# An antibody Fv against the ribonuclease P protein

The starting design is an antibody Fv set against an exposed strand of the ribonuclease P protein component from Pseudomonadota.

Target: MISSDSSHQQRLRPSQRMHSARDFSACMQNGRRLNGALFRICVRFSSDPETPETPLARIGFAISRKVDKRAVVRNRLKRIAREMFRQHSDLLAGDYVVMAKTEAASADGQALRADLQRLLQRLSR

Starting Fv: VH: EVQLVQSGAEVKEPGSSVKVSCKASGGTFRKYSFSWVRQAPGQGLEWMGVIIPESGTTNYAQKFQGRVTITADESTTTVYMELSSLRSDDTALYYCARRPLEYNDYPSDDKQFSPWGQGTLVTVSS VL: AIRMTQSPSSLSASVGDRVTITCRASQSIAIFLNWYQQKPGKAPKVLIYGADTLESGVPSRFSGSGSGTDFTLTISRLQPEDFATYYCQQDISILSSFGGGTKVEIK

Predicted structure:
């Protein structure tokens, strides 16, 4: 009876995660910024000039202490976003930096997931 | 309300350069990109290039690479487009446009886009 | 570069007609498509952004649809002030491009 912990078992592969501070900065400064009610996603598509030619979507997080200074709250937001990202395997290739609005700290999980679902579907092939 | 105000019409000789300005009245450069688009008489819109003033990033359409330079001055909230080695087929109305880098995925009472600049006619004499 | 093919290049219609204009991208642009209206002697004006979101102050008779490569602008009941040229623009790439335009003329 092998049972995976849903919050930890479906971790993203290293190739699906953004690692470089330079890539984070480039995405946040020069990327498209799609605003939802609770989240913001900055994206740099692989079709842009001078973007790494990656065959897949990569995710990073920039959830500020201004959203909530408690790490448990910020980690909850990251976990939900990571889960939603995995569920959208048809995202356009590029770098995705997920940010949160202050309202996200007190929003219930259903509202958080609905907001991300809508945003990610807009970014899918 | 932000308005994009462009410099006046110019008549230029072939082989010379033109520099057109675009001032964002009452606005800011933050979280915007500025594009230049031209329209020859009776023709469609032709995208030329863009600057993101916050990062200084510029990109130009291949057709204009090497002849166009777009710059920005944050202190005066003004964007410039310089086109060199002018030819008669560069005669056109040149527009600047400001576009938010952020898109709201819901209707809003506030306008998200500024009106385009009024256009600057550049005439290159034969 | 991402090519935008717009059709038709022109059309004639009467006040009250339903008008549709299509735009096709050479590759997927997700929802990053804008629609513009341009009247003679005026700068283009944004009608729709993000494929289907009306800009503030734009009449609800305008609507946009599509994602990926195929997009449509619809005017449900054409008004006299709607006779103009319409352009689509992809802005997924920092190197943007416009469709060739559609001139809507009074019949």
């Amino acid at each position: 009876m092998i049972s995976s912990d849903s919050s930890h078992q479906q971790r993203l592969r290293p190739s699906q995660r953004m690692h470089s501070a330079r890539d984070f900065s480039a995405c946040m400064q020069n990327g498209r910024r799609l605003n939802g009610a609770l989240f913001r996603i900055c994206v740099r598509f692989s079709s842009d000039p001078e973007t790494p030619e990656t065959p897949l979507a990569r995710i990073g997080f920039a959830i500020s202490r201004k959203v909530d200074k408690r790490a448990v709250v910020r980690n909850r937001l990251k976990r939900i976003a990571r889960e939603m990202f995995r569920q959208h395997s048809d995202l356009l290739a590029g770098d995705y930096v997920v940010m949160a609005k202050t309202e996200a700290a007190s929003a219930d999980g259903q509202a958080l997931r609905a907001d991300l679902q809508r945003l990610l579907q807009r970014l899918s092939r | 309300e932000v308005q994009l105000v462009q410099s006046g019409a110019e008549v230029k000789e072939p082989g010379s350069s033109v520099k057109v300005s675009c001032k964002a009245s009452g606005g800011t450069f933050r979280k915007y990109s500025f594009s230049w688009v031209r329209q020859a008489p009776g023709q469609g819109l032709e995208w030329m290039g863009v600057i993101i003033p916050e990062s200084g990033t510029t990109n130009y359409a291949q057709k204009f690479q090497g002849r166009v330079t777009i710059t920005a001055d944050e202190s005066t909230t003004t964007v410039y487009m310089e086109l060199s080695s002018l030819r008669s087929d560069d005669t056109a109305l040149y527009y600047c446009a400001r576009r938010p880098l952020e898109y709201n995925d819901y209707p809003s009472d506030d306008k998200q886009f500024s009106p385009w600049g009024q256009g600057t006619l550049v005439t290159v004499s034969s | 570069a991402i090519r935008m093919t717009q059709s038709p290049s022109s059309l004639s219609a009467s006040v009250g007609d339903r008008v549709t204009i299509t735009c096709r991208a050479s590759q997927s642009i997700a929802i990053f498509l804008n629609w513009y209206q341009q009247k003679p002697g005026k700068a283009p004006k944004v009608l729709i952004y993000g494929a289907d979101t009306l800009e503030s102050g734009v009449p609800s008779r305008f609507s946009g649809s599509g994602s990926g490569t195929d997009f449509t602008l619809t005017i449900s009941r054409l008004q006299p002030e709607d006779f103009a040229t319409y352009y689509c623009q992809q802005d997924i790439s920092i190197l943007s491009s416009f469709g060739g335009g559609t001139k809507v003329e009074i019949k």

Numbering is sequential along the target, heavy chain (HC) and light chain (LC). HC CDR3 pairs backbone to backbone with target Arg33 and Asn35, while HC CDR2 hydrogen-bonds to Asn30. LC Phe32 rests against target Arg32, Phe45 and Leu123, and HC Asp105 and LC Asp52 form salt bridges with the target's helical Arg122.

All structures and outcomes here are computed predictions, untested by experiment. Each variant is built on the best design so far, the incumbent, and its changes persist only if it takes over.

## HC CDR3 and the neighbouring LC loops

With HC D105H, the predicted interface is plausibly as stable as before, so the incumbent stays. Histidine keeps the backbone bond to target Asn35 and trades the Arg122 salt bridge for packing on Leu34 and Leu119, apparently an even exchange.

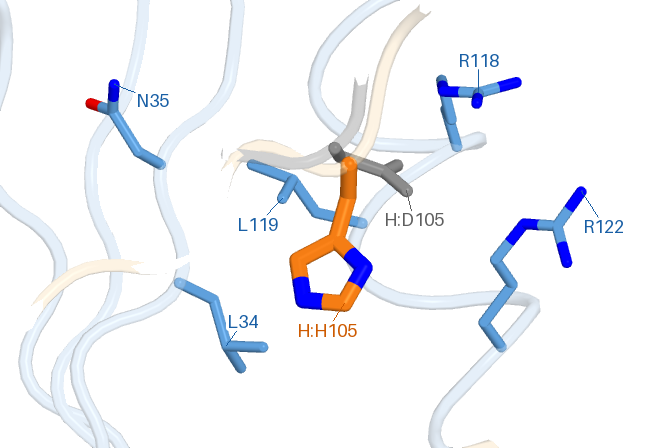
HC D105H near target Leu34, Leu119 and Arg122, with the old side chain gray, the new one orange and target residues blue. The close-ups each come from a single predicted structure, whose polar contacts are dashed; a bond that most other predictions lack is treated as absent in the text.

HC Y106P with LC S93T is predicted to bind better and becomes the incumbent. HC Tyr106 only grazed the target, and proline makes no steady contact. LC Thr93 gives up serine's backbone bond to target Arg32 but packs on Phe45 and Pro49, while LC Ile94 lets go of Asp48 and Pro49. Either threonine's packing or a stiffer HC loop could be responsible.

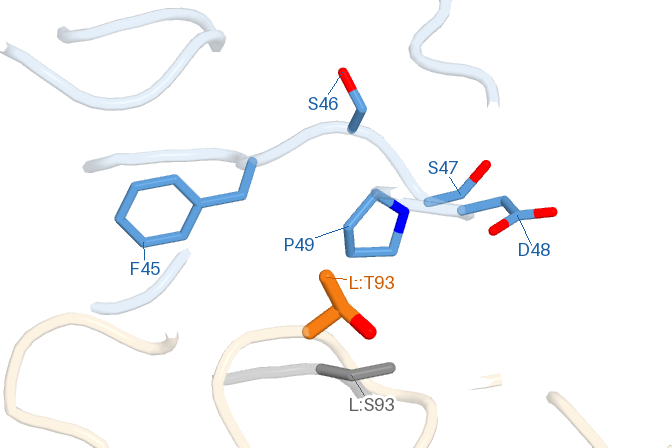
LC S93T near target Phe45 and Pro49.

Per the model, HC E102I with LC F32Y probably lowers affinity sharply. Isoleucine loses glutamate's hydrogen bond to target Asn35. Tyrosine bonds to the backbone of target Arg122 but leaves Leu34 and Leu123, so its hydroxyl may pull the ring off a hydrophobic seat, though the pairing prevents assigning blame.

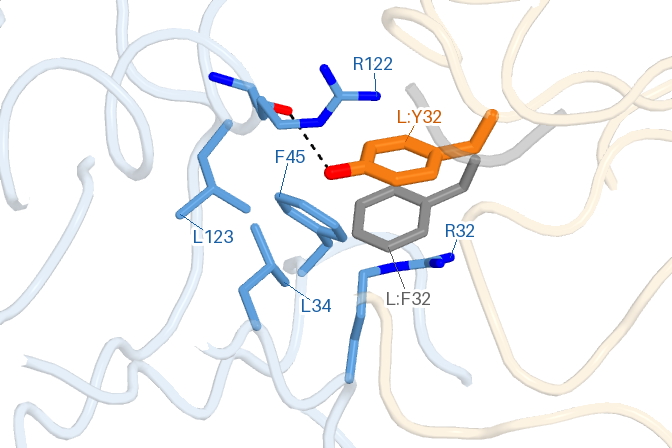
LC F32Y near target Leu34, Arg122 and Leu123.

After HC D105Y and LC S28F, the modelled interface is plausibly less stable. LC Phe28 adds contact with target Leu92. HC Tyr105 packs on target Leu119 and Arg122 but forfeits the salt bridge without reaching Leu34 as histidine did, which may be the poorer trade.

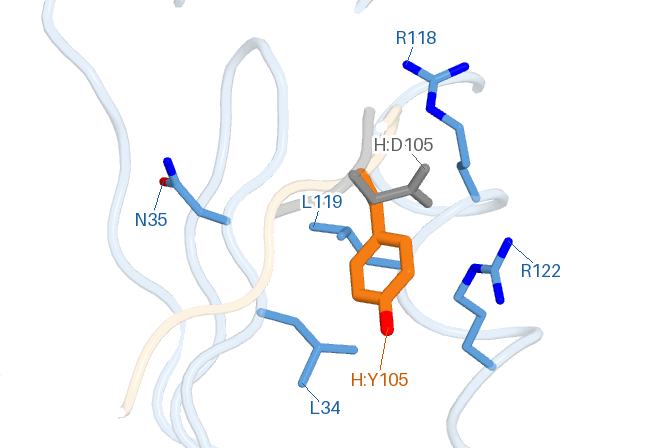
HC D105Y near target Leu34, Leu119 and Arg122.

## The target's Asn30 to Arg33 stretch

LC D91W with LC I92Y is expected to make the Fv bind worse. Tyr92 adds contacts with target Arg32, Ser47 and Leu92, but Trp91 removes a salt bridge to Arg32, and HC Ile52 comes away from target Asn30. The added bulk seems a poor substitute for charge pairing.

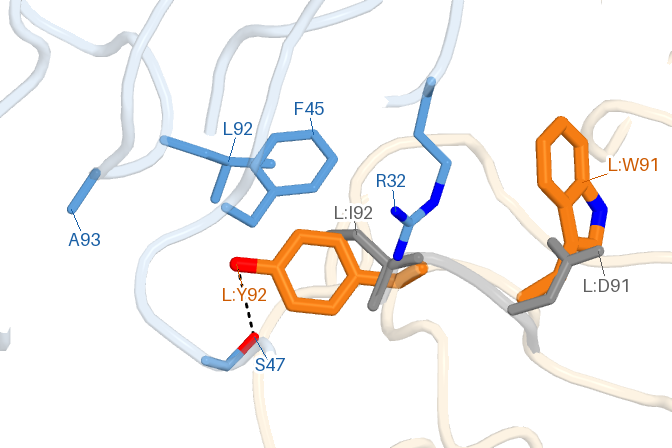
LC D91W and I92Y near target Arg32, Phe45 and Ser47.

HC T57A with HC L101I probably reduces predicted affinity. Ile101 keeps the backbone bond to target Arg33 and adds packing there. Ala57, having no hydroxyl, loses threonine's hydrogen bond to target Asn30 and scarcely reaches it, a plausible source of the decline.

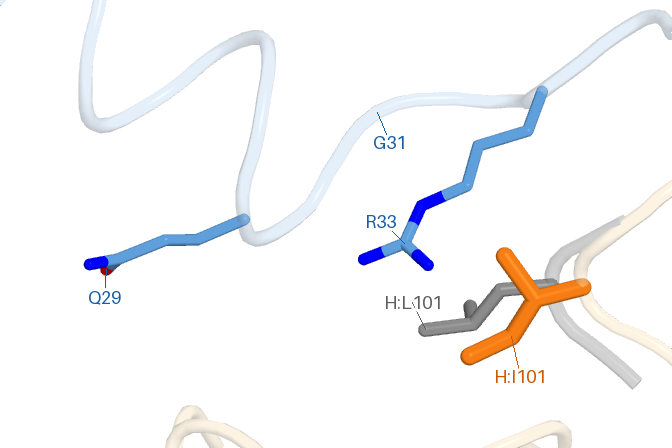
HC L101I near target Gln29, Gly31 and Arg33.

## The surface between target Phe45 and Arg122

With LC S28E and LC F32W, the computed interface is about as stable as before, and neither change is kept. Glu28 adds contact with target Leu92. Trp32, like tyrosine, bonds to the target's Arg122 backbone and leaves Leu123, but it holds on to Leu34, which may explain why it is tolerated.

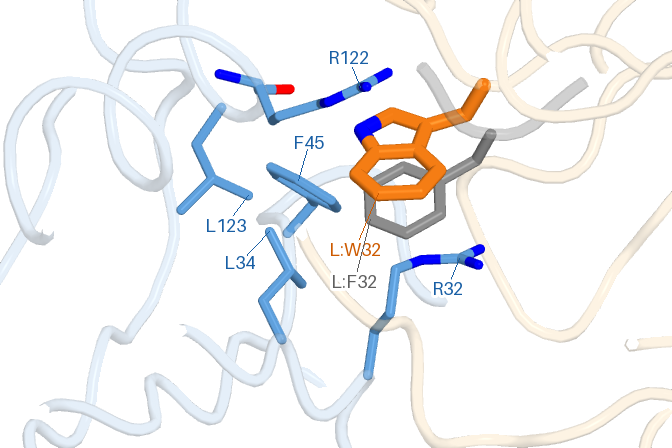
LC F32W near target Leu34, Phe45 and Arg122.

LC F32E alone is predicted to make binding far worse. The model cannot place the complex reliably, so there are no new contacts to interpret. Phenylalanine covered target Arg32, Leu34, Phe45 and Leu123, and a carboxylate presumably suits this largely hydrophobic patch badly, despite the arginine.

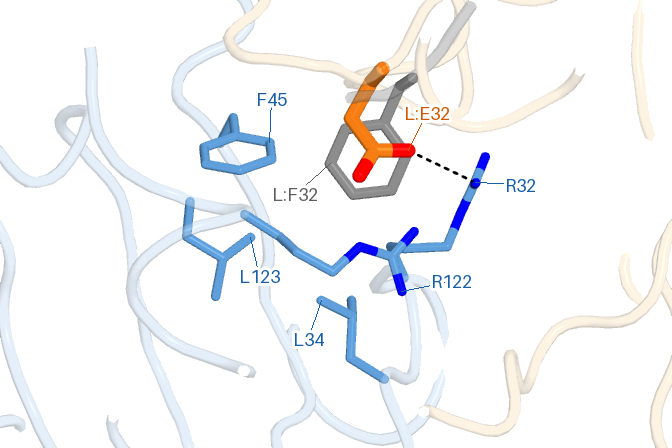
LC F32E with target Arg32, Leu34, Phe45 and Leu123.

According to the model, HC D105A probably lowers affinity. The backbone bond to target Asn35 survives, but the salt bridge and packing with Arg122 vanish, and LC Phe32 slips off target Leu34. Alanine appears too small to offer anything in return.

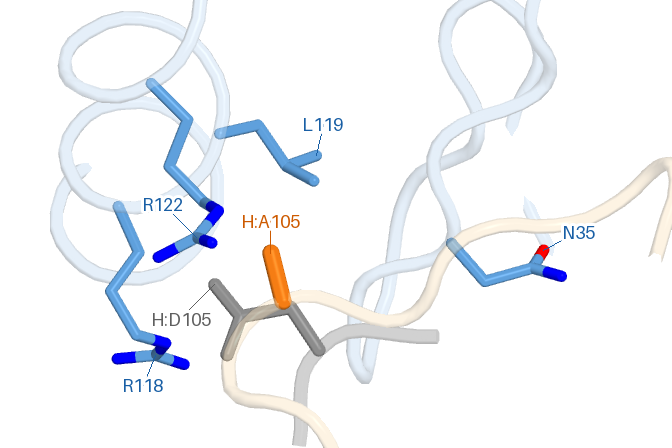
HC D105A near target Asn35 and Arg122.

The predicted interface after LC I92F is plausibly less stable. Phenylalanine still packs on target Phe45, adding Leu92 and a backbone bond to Arg32, while HC Arg99 loses its packing on Arg32. These contacts do not readily explain the result, but both aromatics tried here appear in weaker variants.

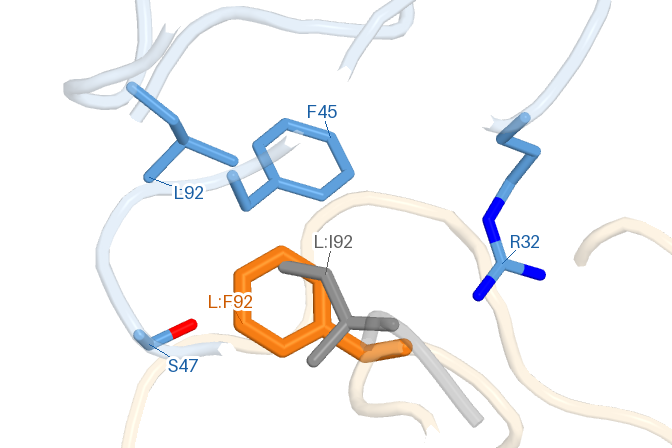
LC I92F near target Arg32, Phe45 and Leu92.

## The strand and its flanks

HC L101I with HC N104G is expected to weaken binding. This time Ile101 packs on target Arg33 without the backbone bond, and Gly104 loses asparagine's hydrogen bond to target Asn35. Glycine may also loosen the loop, although neither change is tested alone.

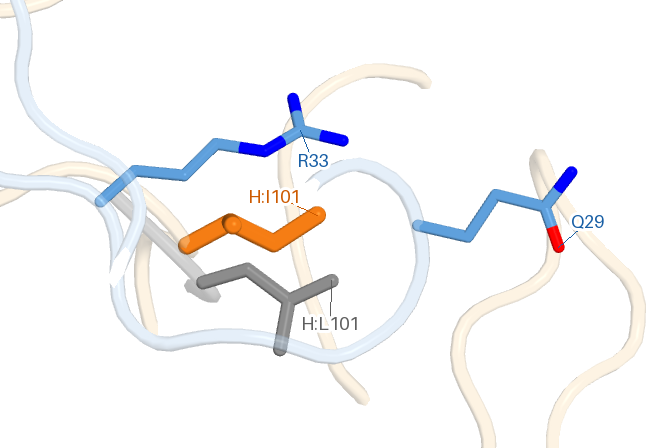
HC L101I near target Gln29 and Arg33.

Per the model, HC R99Q with LC A30V probably leaves affinity unaltered, so the incumbent stands. Glutamine removes a positive charge near target Arg32, but also the packing against it. Valine keeps alanine's contact with target Leu123 and adds Leu92. The effects may be small or may cancel.

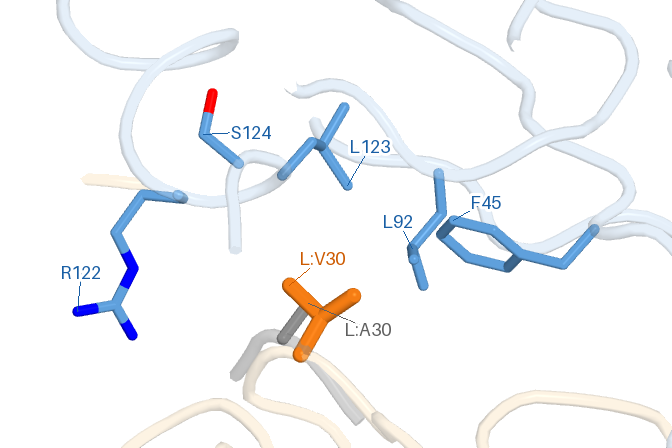
LC A30V near target Leu92 and Leu123.

With LC I94Y, the modelled interface is plausibly more stable, and this variant takes over. Isoleucine merely brushed target Asn30, whereas tyrosine packs on both Asn30 and Arg32, whose flat polar groups probably suit an aromatic ring. HC Glu54 also gains a salt bridge to target Arg33, though HC Leu101 loses its backbone bond there.

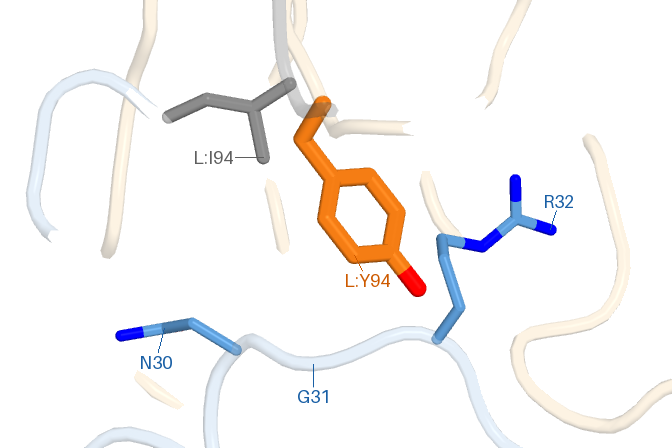
LC I94Y near target Asn30, Gly31 and Arg32.

HC N104D with LC I92N is predicted to bind far worse. Asp104 still hydrogen-bonds to target Asn35 and Asn92 still touches target Phe45, so the contacts leave the drop unexplained. Burying a polar amide against phenylalanine, or a new charge beside the strand, could be costly.

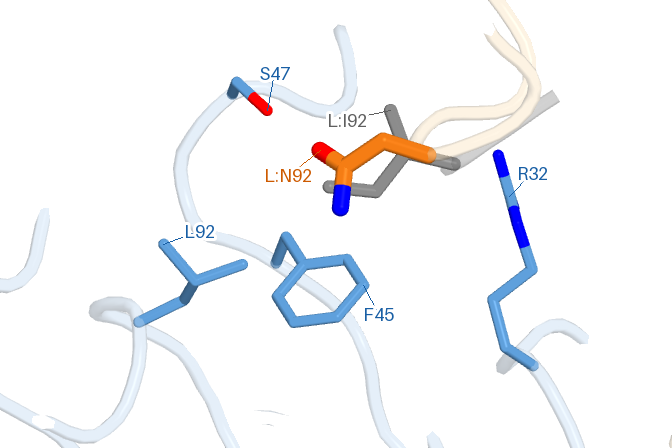
LC I92N near target Arg32 and Phe45.

HC D105I with LC I31M probably boosts computed affinity and becomes the incumbent. Ile105 sacrifices the salt bridge but keeps the backbone bond to target Asn35 and packs on Leu34, Arg118, Leu119 and Arg122. Met31 lies against target Arg122, as its predecessor did. Filling the space between strand and helix is the likelier benefit, though the changes are not separated.

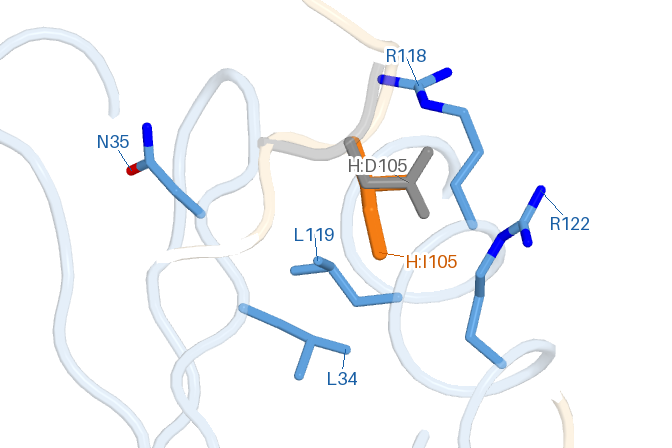
HC D105I near target Leu34, Arg118, Leu119 and Arg122.

After HC E102T and LC I29V, the predicted interface is plausibly just as stable, and the incumbent remains. Threonine retains packing on target Asn35 but loses Arg33 and the Arg40 salt bridge, while HC Tyr103 picks up target Leu34. LC residue 29 hardly engages the target in either form. The salt bridge therefore looks dispensable here.

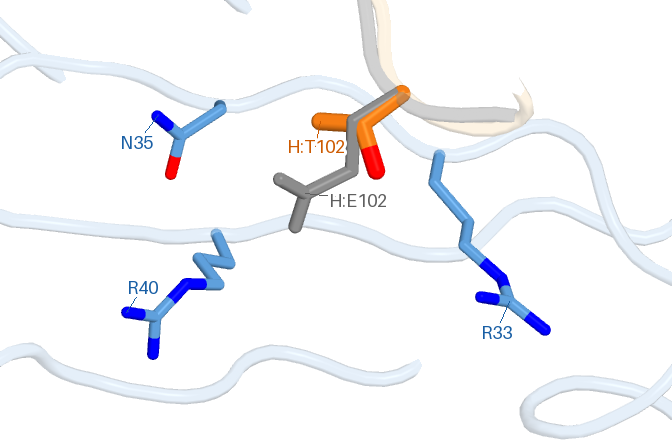
HC E102T near target Arg33, Asn35 and Arg40.

## The assembled interface

The best design carries HC D105I and Y106P with LC I31M, S93T and I94Y. It is predicted to bind far better than the start, with a confidently modelled interface.

Final Fv: VH: EVQLVQSGAEVKEPGSSVKVSCKASGGTFRKYSFSWVRQAPGQGLEWMGVIIPESGTTNYAQKFQGRVTITADESTTTVYMELSSLRSDDTALYYCARRPLEYNIPPSDDKQFSPWGQGTLVTVSS VL: AIRMTQSPSSLSASVGDRVTITCRASQSIAMFLNWYQQKPGKAPKVLIYGADTLESGVPSRFSGSGSGTDFTLTISRLQPEDFATYYCQQDITYLSSFGGGTKVEIK

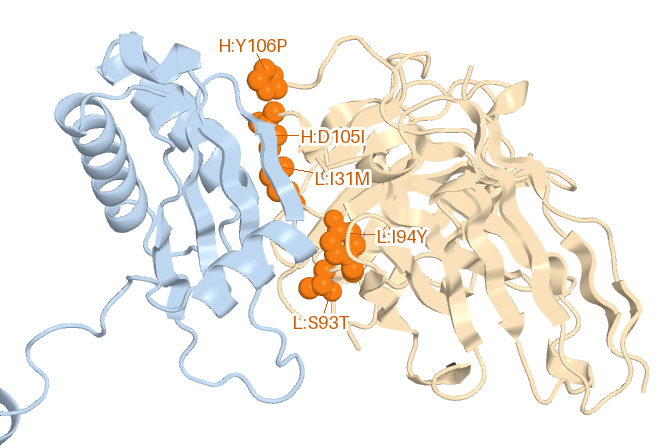
The final complex, with the target pale blue, the Fv pale orange and side chains that differ from the start as orange spheres.

The predictions favor a binder that pairs with the target strand through the backbone of HC residues 103 and 105, then packs on either side. LC 32 wants an aromatic that reaches target Leu34, and LC 94 a tyrosine against Asn30 and Arg32. HC 105 does best in the variant with isoleucine, wedged between target Leu34 and the helix.

The predictions also favor keeping LC Ile92 on target Phe45, LC Asp91 and Asp52 opposite Arg32 and Arg122, and HC Thr57 and Asn104 bonded to Asn30 and Asn35, although evidence for the polar residues comes only from paired changes or the modelled pose. They argue against glutamate at LC 32, alanine at HC 105 and aromatics at LC 92, where extra contacts bring no predicted gain.